The target was Gp14, a protein from Klumppvirus, and the sequence used here may represent just one of its domains. The binding site lay mostly across its β-strands, where aromatic and aliphatic side chains sit among polar and acidic ones.

The target sequence: MDILEAVLSDYMNNLPKRYSVSVEGDSENTNFDISVVGTSKGANCYISGGLIVADFWEWEHGEIEEIRSVEYTDIQKLKTSLARIR

The starting design, a helical minibinder of 94 residues: MSVEERIRELIEALLEFARDHGLRAMARRLAEKSEEVVRKSVERAREAGGELSEEELIDIAAEVLKEHGFSADFMRRLLRRAVRYVRRKAREEQ

In silico complex, binder last:
Amino acid sequence: MDILEAVLSDYMNNLPKRYSVSVEGDSENTNFDISVVGTSKGANCYISGGLIVADFWEWEHGEIEEIRSVEYTDIQKLKTSLARIR
Amino acid sequence: MSVEERIRELIEALLEFARDHGLRAMARRLAEKSEEVVRKSVERAREAGGELSEEELIDIAAEVLKEHGFSADFMRRLLRRAVRYVRRKAREEQ
């Protein structure tokens, strides 16, 4: 979705310094892998089915230990969820 | 096992893990690209030659997945987890 994709991209390009982001993808698919600096936690974010999808992960010793997916229609809710990661 | 069978097993483990853990969007995207990812991964594994470790095959698959809109670093981590999950699940069902 063009509007949601633009909103997500804008947020990802202006992330606070507590986050580190890796941007990957091709002309049709952009994937944002966010790490919360100083933790083993983050979220893999992208647009799918007209929604913002965040696959929140925690890892230990090079492996994902926990993962869950949340879908958003509103970027502010994603921002709130990310702000809670410690 | 052939290199193709090993790579297909990795991608199938990833799909099974994603489906079993409610990663609906991820599972859909993986399913849509799975055959092309397998094909390209096999091609690259054969070009590398020799006997490749599981970690080397995971690295190849993750880099091919990157070309299809996924994060390579995230995918390497997810593949390791998925393989462990599927193997544990298989042992528990015996």

Every structure and binding outcome described here is a computational prediction, and none comes from an assay. A script chose the changes, making each trial on the best design so far, which also served as its comparison.

## Trial 1: L30V

L30V, in the binder's second helix, improved predicted binding. Neither leucine nor valine made a lasting contact with the target. Elsewhere, binder S71 gained a hydrogen bond to target D33, and binder R84 lost its salt bridge to target E65. The smaller side chain may have let the helices settle differently, an indirect effect at most. The change was kept.

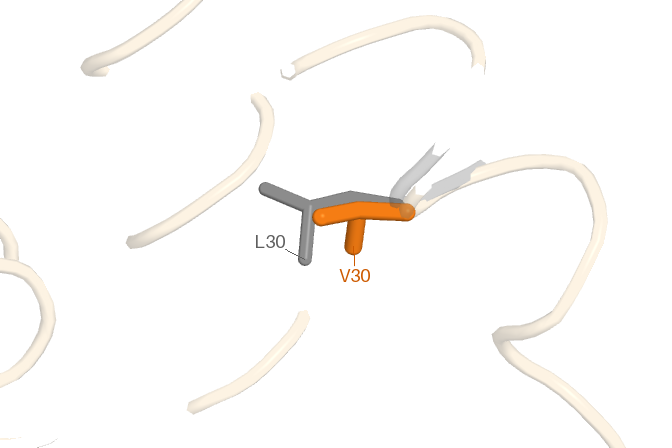
L30V has no target residue near enough to draw; the close-ups show old side chains in gray, new ones in orange and target residues in blue. Dashes in these pictures mark polar contacts in a single prediction; a bond that most other predictions lack is treated as absent in the text.

## Trial 2: L10A and S71F

With L10A and S71F, predicted affinity rose. Position 10, in the first helix, stayed clear of the target. In the loop before the fourth helix, binder S71 had touched target E24 and hydrogen-bonded to D33. Phenylalanine gave up that bond but spread across target S22, V23, E24, N31 and D33, while binder K66 gained a salt bridge to target E24.

A broad ring can cover even a fairly polar strand surface, which makes S71F the likelier contributor, though it was not tested alone. Both changes were carried forward.

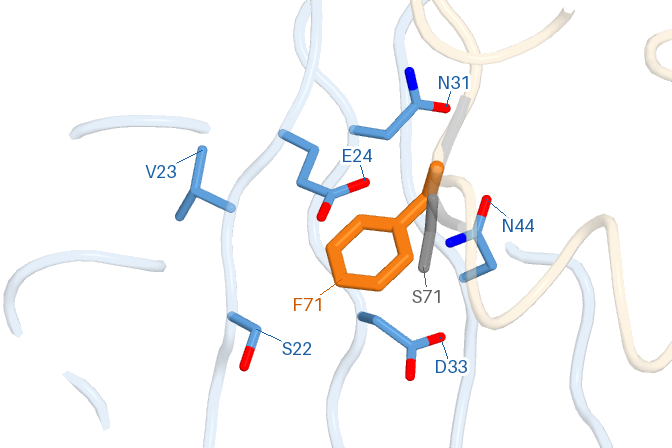
S71F beside target S22, V23, E24, N31, D33 and N44.

## Trial 3: E36S, A72R and R80K

Together, E36S, A72R and R80K were predicted to strengthen binding. Binder position 36 lay off the interface, and position 72 kept its backbone hydrogen bond to target E24. R80K removed a hydrogen bond to the backbone of target G62, and binder K66 lost its new salt bridge.

These contacts did not explain the gain. The added positive charge may have suited an acidic target, but no single change could be credited. All three were kept.

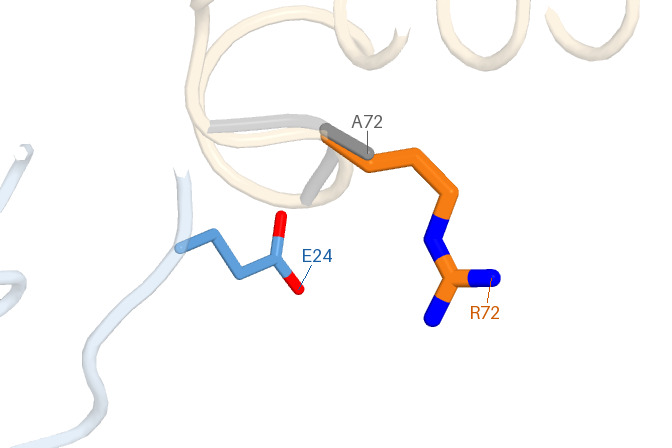
A72R next to target E24.

## Trial 4: A25Q

A25Q left predicted binding essentially unchanged. The alanine, in the binder's second helix, had rested against target Y46 and V53. Glutamine held both contacts and reached target S48 with a hydrogen bond. A bond at an exposed site may do little more than replace one to water. Alanine stayed.

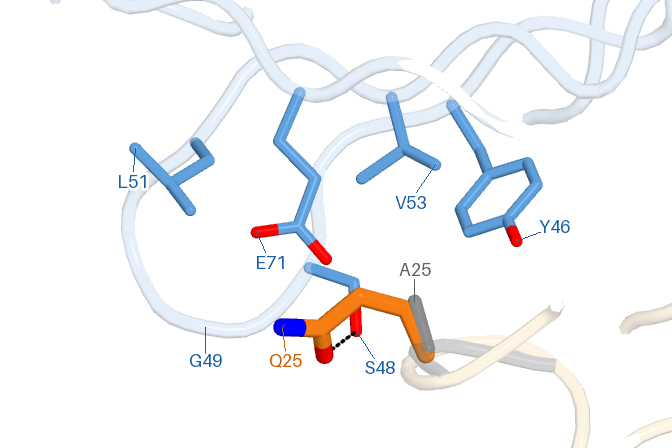
A25Q among target Y46, S48, V53 and E71.

## Trial 5: A25K, F74M and R84K

Combining A25K, F74M and R84K sharply reduced predicted binding, and the binder could no longer be placed reliably. Previously, binder A25 had met target Y46 and V53, F74 had nestled against target N44, W57 and I67, and R84 had formed a salt bridge with target E63. Losing the rigid ring at 74 was a plausible cause, but the other changes could have contributed. All were discarded.

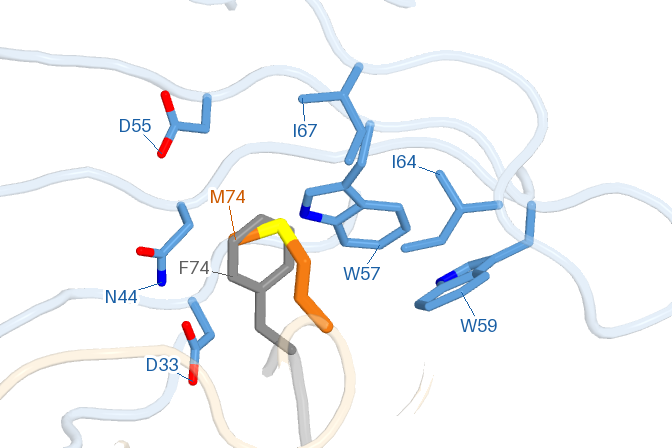
F74M with target N44, W57, I67 and their neighbors.

## Trial 6: R24K

Predicted affinity held steady with R24K. The arginine, in the binder's second helix, had formed a salt bridge with target E71, whereas lysine found no regular partner despite its matching charge. That ion pair apparently contributed little. The change was not adopted.

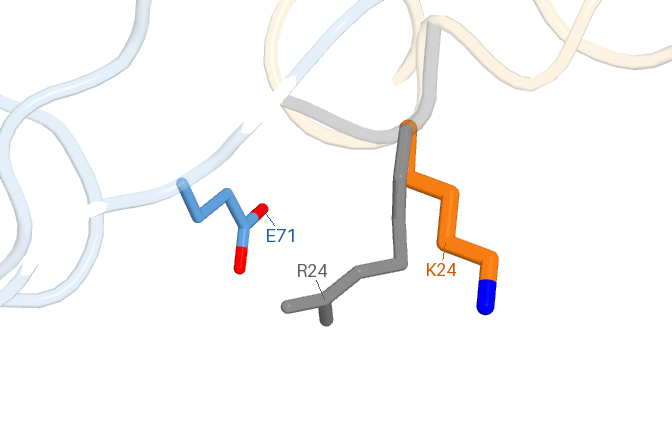
R24K near target E71.

## Trial 7: R24Y and K66R

The pair R24Y and K66R performed about as well in silico as the best design so far. Tyrosine lost the salt bridge to target E71, and binder R28 lost its hydrogen bond to target S48. In the third helix, arginine at 66 leaned on target E24 just as lysine had. Both lost polar contacts looked dispensable, and neither change was retained.

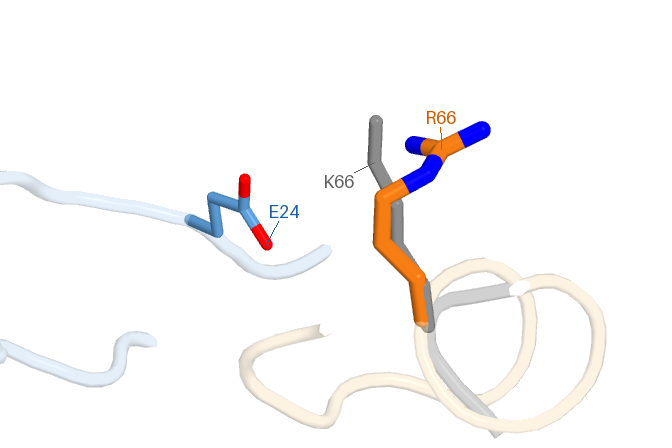
K66R alongside target E24.

## Trial 8: F17L and L23I

F17L with L23I was predicted to weaken binding. Binder F17, in the first helix, had reached target I67, but leucine fell short. In the following loop, isoleucine at 23 kept leucine's contacts with target I67 and S69 and lost R68. Binder F74 picked up target I64. Thinner hydrophobic cover around target I67 may explain the decline, and the pair was dropped.

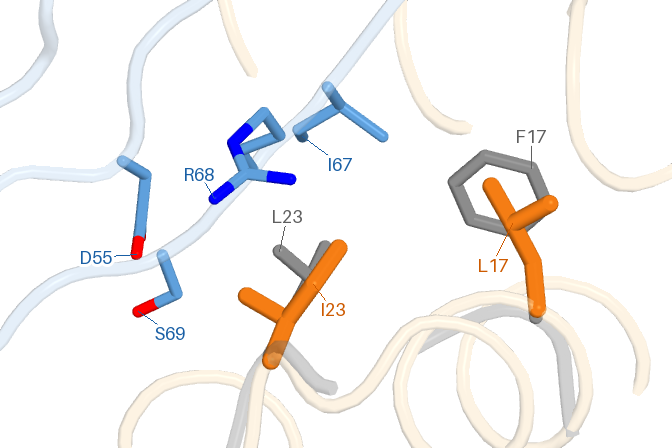
L23I and F17L with target D55, I67, R68 and S69.

## Trial 9: R29I

Predicted affinity fell steeply with R29I. This arginine in the binder's second helix had lain against target Y46 and hydrogen-bonded to target N31. Isoleucine only grazed target Y46 and S48. Binder M26 also lost its hold on target Y46, including a backbone hydrogen bond, and binder F71 lost target V23, although binder F74 gained target I64.

Arginine can lie along an aromatic ring while its tip bonds to another residue, and that reach may have anchored this helix. R29 stayed.

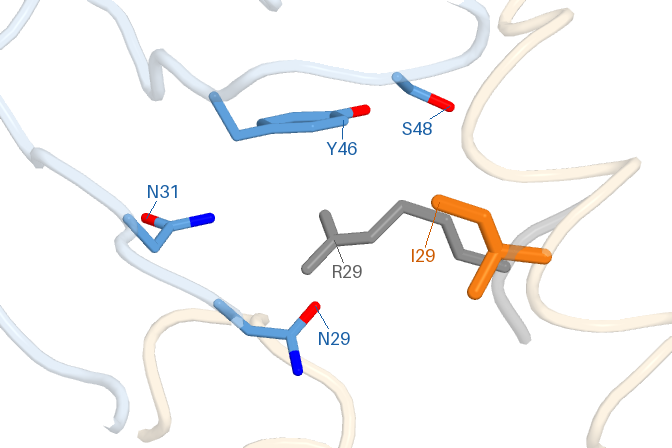
R29I facing target N29, N31, Y46 and S48.

## Trial 10: F70E and F74G

F70E and F74G made the binder far less likely to bind, by the model, and left no trustworthy arrangement of the complex. Binder F70, in a loop, had only brushed target E24 and N31, while F74 had sat against target N44, W57 and I67. Glycine would leave that hydrophobic patch uncovered and could loosen the helix, and glutamate would add negative charge near target E24. Either could have mattered, and both were rejected.

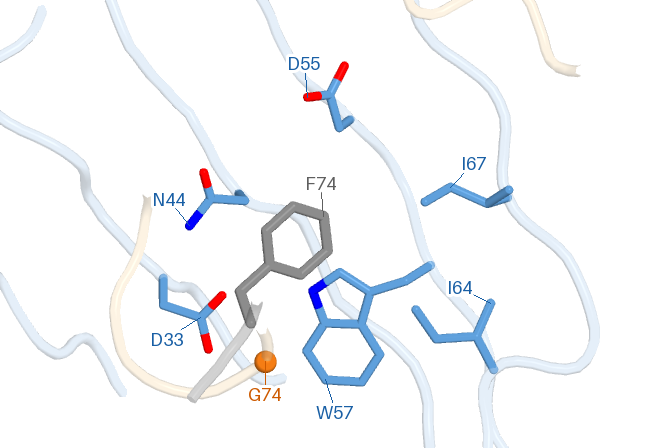
F74G, laid onto the earlier design's pose, with target N44, W57, I67 and nearby residues.

## Trial 11: R29V

R29V greatly reduced predicted binding. Valine lost arginine's contacts with target N31 and Y46 and merely skimmed S48. Again binder M26 let go of target Y46 and binder F74 gained target I64, while binder F71 lost target N31. Like isoleucine, valine is short, nonpolar and branched near the backbone, and it seemed equally unable to span this site. It was set aside.

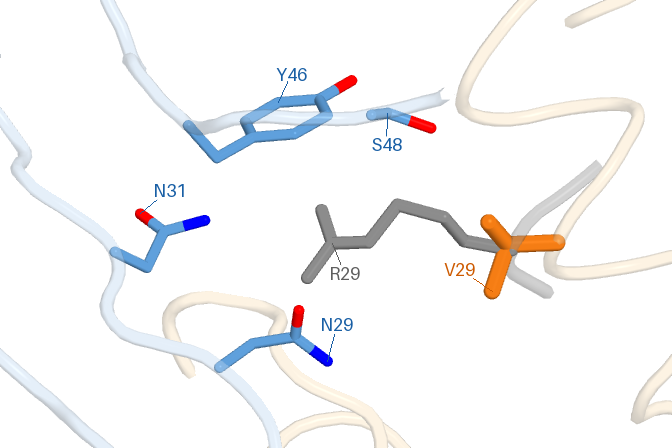
R29V opposite target N29, N31, Y46 and S48.

## Trial 12: R77I

R77I, in the binder's fourth helix, badly underperformed in silico. Isoleucine still touched target W59 and I64, as arginine had, and the only contact lost was between binder M26 and target Y46. That hardly explained so large a drop. Arginine's charge may have mattered, perhaps through attraction to the tryptophan ring or nearby acidic residues. R77 remained.

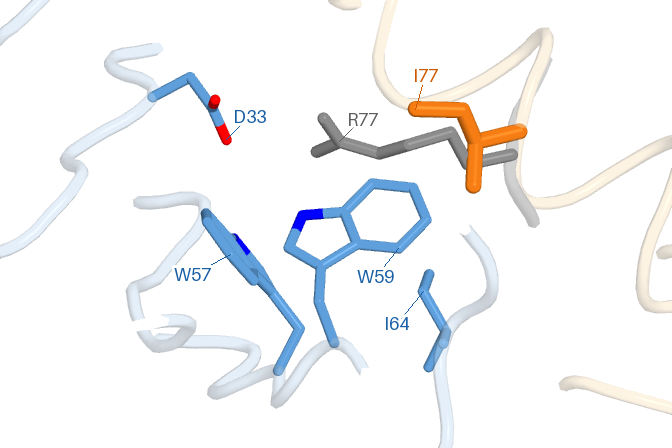
R77I with target D33, W57, W59 and I64.

## Trial 13: R28I

R28I made no real difference to predicted binding. The arginine, in the binder's second helix, had hydrogen-bonded to target S48, and isoleucine did not engage the target. Unlike its neighbor R29, this arginine appeared to be optional. The best design so far stood.

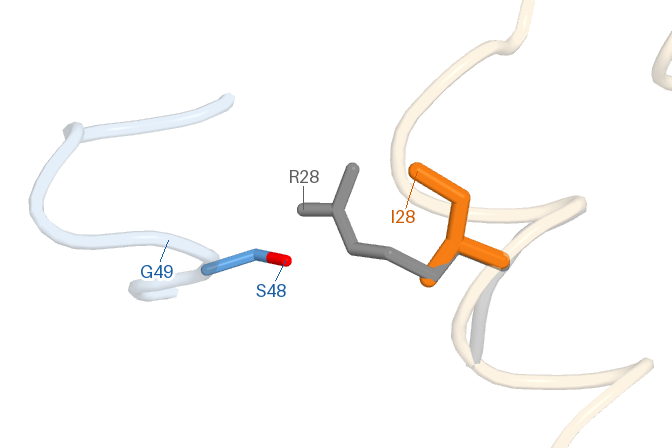
R28I near target S48 and G49.

## Trial 14: R28K, R29K and F74R

R28K, R29K and F74R were together predicted to weaken binding severely, with no dependable binding position found. The original side chains had linked binder 28 to target S48, 29 to target N31 and Y46, and 74 to target N44, W57 and I67. Since position 28 had tolerated isoleucine, suspicion fell on the other two. Lysine lacks arginine's flat bonding tip, and burying a charge at 74 would probably be costly. None was kept.

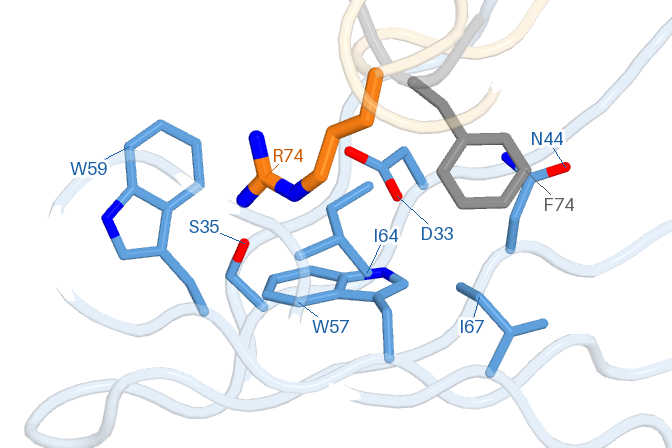
F74R amid target N44, W57, I67 and surrounding residues.

## Trial 15: K66H

With K66H, predicted binding was about the same. Histidine, in the binder's third helix, preserved lysine's contact with target E24 and added a hydrogen bond to it. As with glutamine at 25, an extra polar contact brought no evident benefit, perhaps because water competes for it. Lysine stayed.

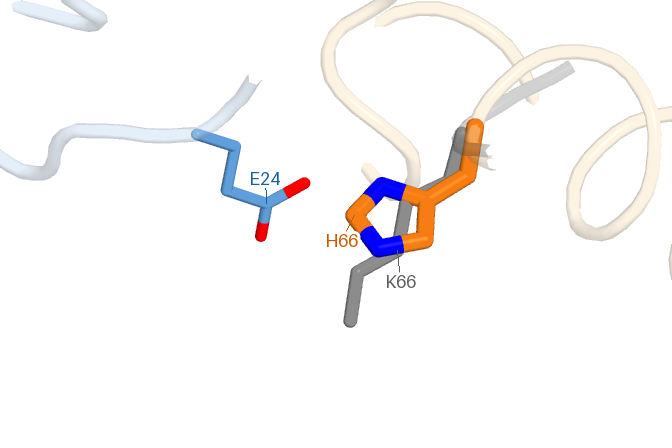
K66H beside target E24.

## Trial 16: A25V and R81Y

Predicted affinity fell with A25V and R81Y. Valine kept alanine's contacts with target Y46 and V53 and added target E71. In the fourth helix, tyrosine touched target E63 and I64 but lost arginine's hydrogen bond to the I64 backbone. Binder F17 and F74 gained target I64 and D55, respectively, yet binder M26 lost target Y46 and binder R29 lost its bond to target N31.

Valine's branching may have nudged the second helix, or the missing bond at 81 may have mattered more. Neither change was carried forward.

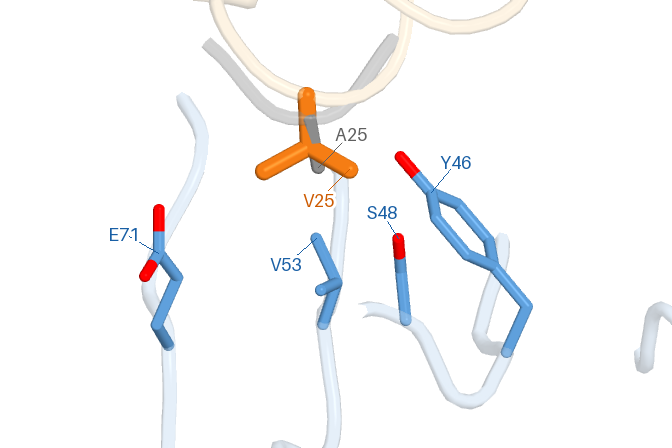
A25V against target Y46, S48, V53 and E71.

## Trial 17: R28T

By the model, R28T left the binder about as likely to bind. Threonine lost the hydrogen bond to target S48 and formed nothing in its place. Polar and nonpolar replacements had now behaved alike, suggesting that the target asked little of this position. The change was not taken up.

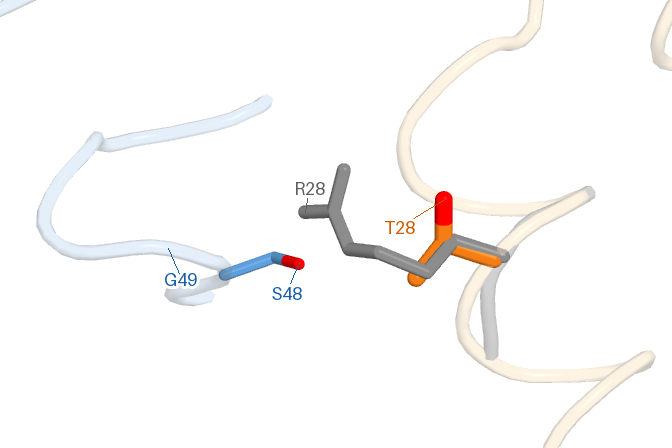
R28T near target S48 and G49.

## Trial 18: L23I and F74Y

L23I with F74Y left predicted affinity level. Isoleucine again kept target I67 and S69 while losing R68. Tyrosine preserved phenylalanine's contacts with target N44, W57 and I67 and added a hydrogen bond to target D55. Binder R24 and R28 lost their links to target E71 and S48.

Keeping the ring probably preserved the fit at 74. The result also hinted that F17L had caused the decline in trial 8, although tyrosine could have masked a cost of L23I. Neither change was adopted.

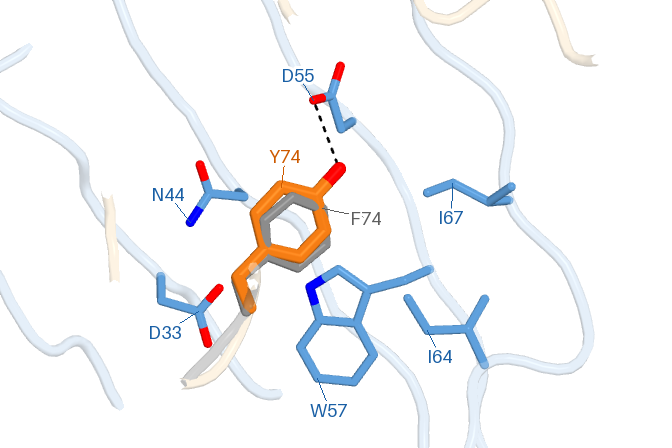
F74Y with target N44, D55, W57, I67 and their neighbors.

## The final design

The best design overall came from trial 3 and carried L10A, L30V, E36S, S71F, A72R and R80K. Its predicted binding was much improved over the start, and its interface was modelled with confidence.

The final sequence: MSVEERIREAIEALLEFARDHGLRAMARRVAEKSESVVRKSVERAREAGGELSEEELIDIAAEVLKEHGFFRDFMRRLLKRAVRYVRRKAREEQ

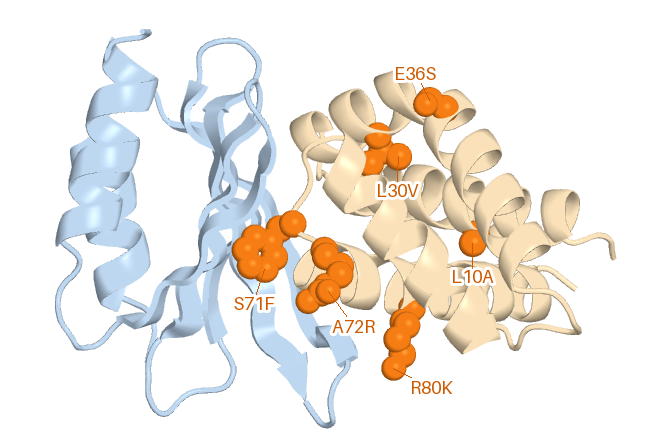
The final complex, with the target in pale blue, the binder in pale orange and side chains that differ from the start as orange spheres.

## What Gp14 wants from a binder

The predictions favored arginine at binder position 29, spanning target Y46 and N31, and at 77, against target W59 and I64. These had the clearest support, since single changes to branched hydrophobic residues were very costly. The backbone bond from binder M26 to target Y46 also vanished in several poorer designs.

On evidence from combined changes, the predictions favored aromatic rings: phenylalanine or tyrosine at binder 74 against target N44, W57 and I67, phenylalanine at 71 over target S22, V23, E24, N31 and D33, and probably phenylalanine at 17 beside target I67. Alanine or glutamine suited binder 25, and arginine remained the safer choice at 81.

Binder positions 24, 28 and 66 were permissive, and polar contacts there barely moved predicted binding. The changes to avoid, by the model, were those that shortened the arginines at 29 and 77 or removed the ring at 74.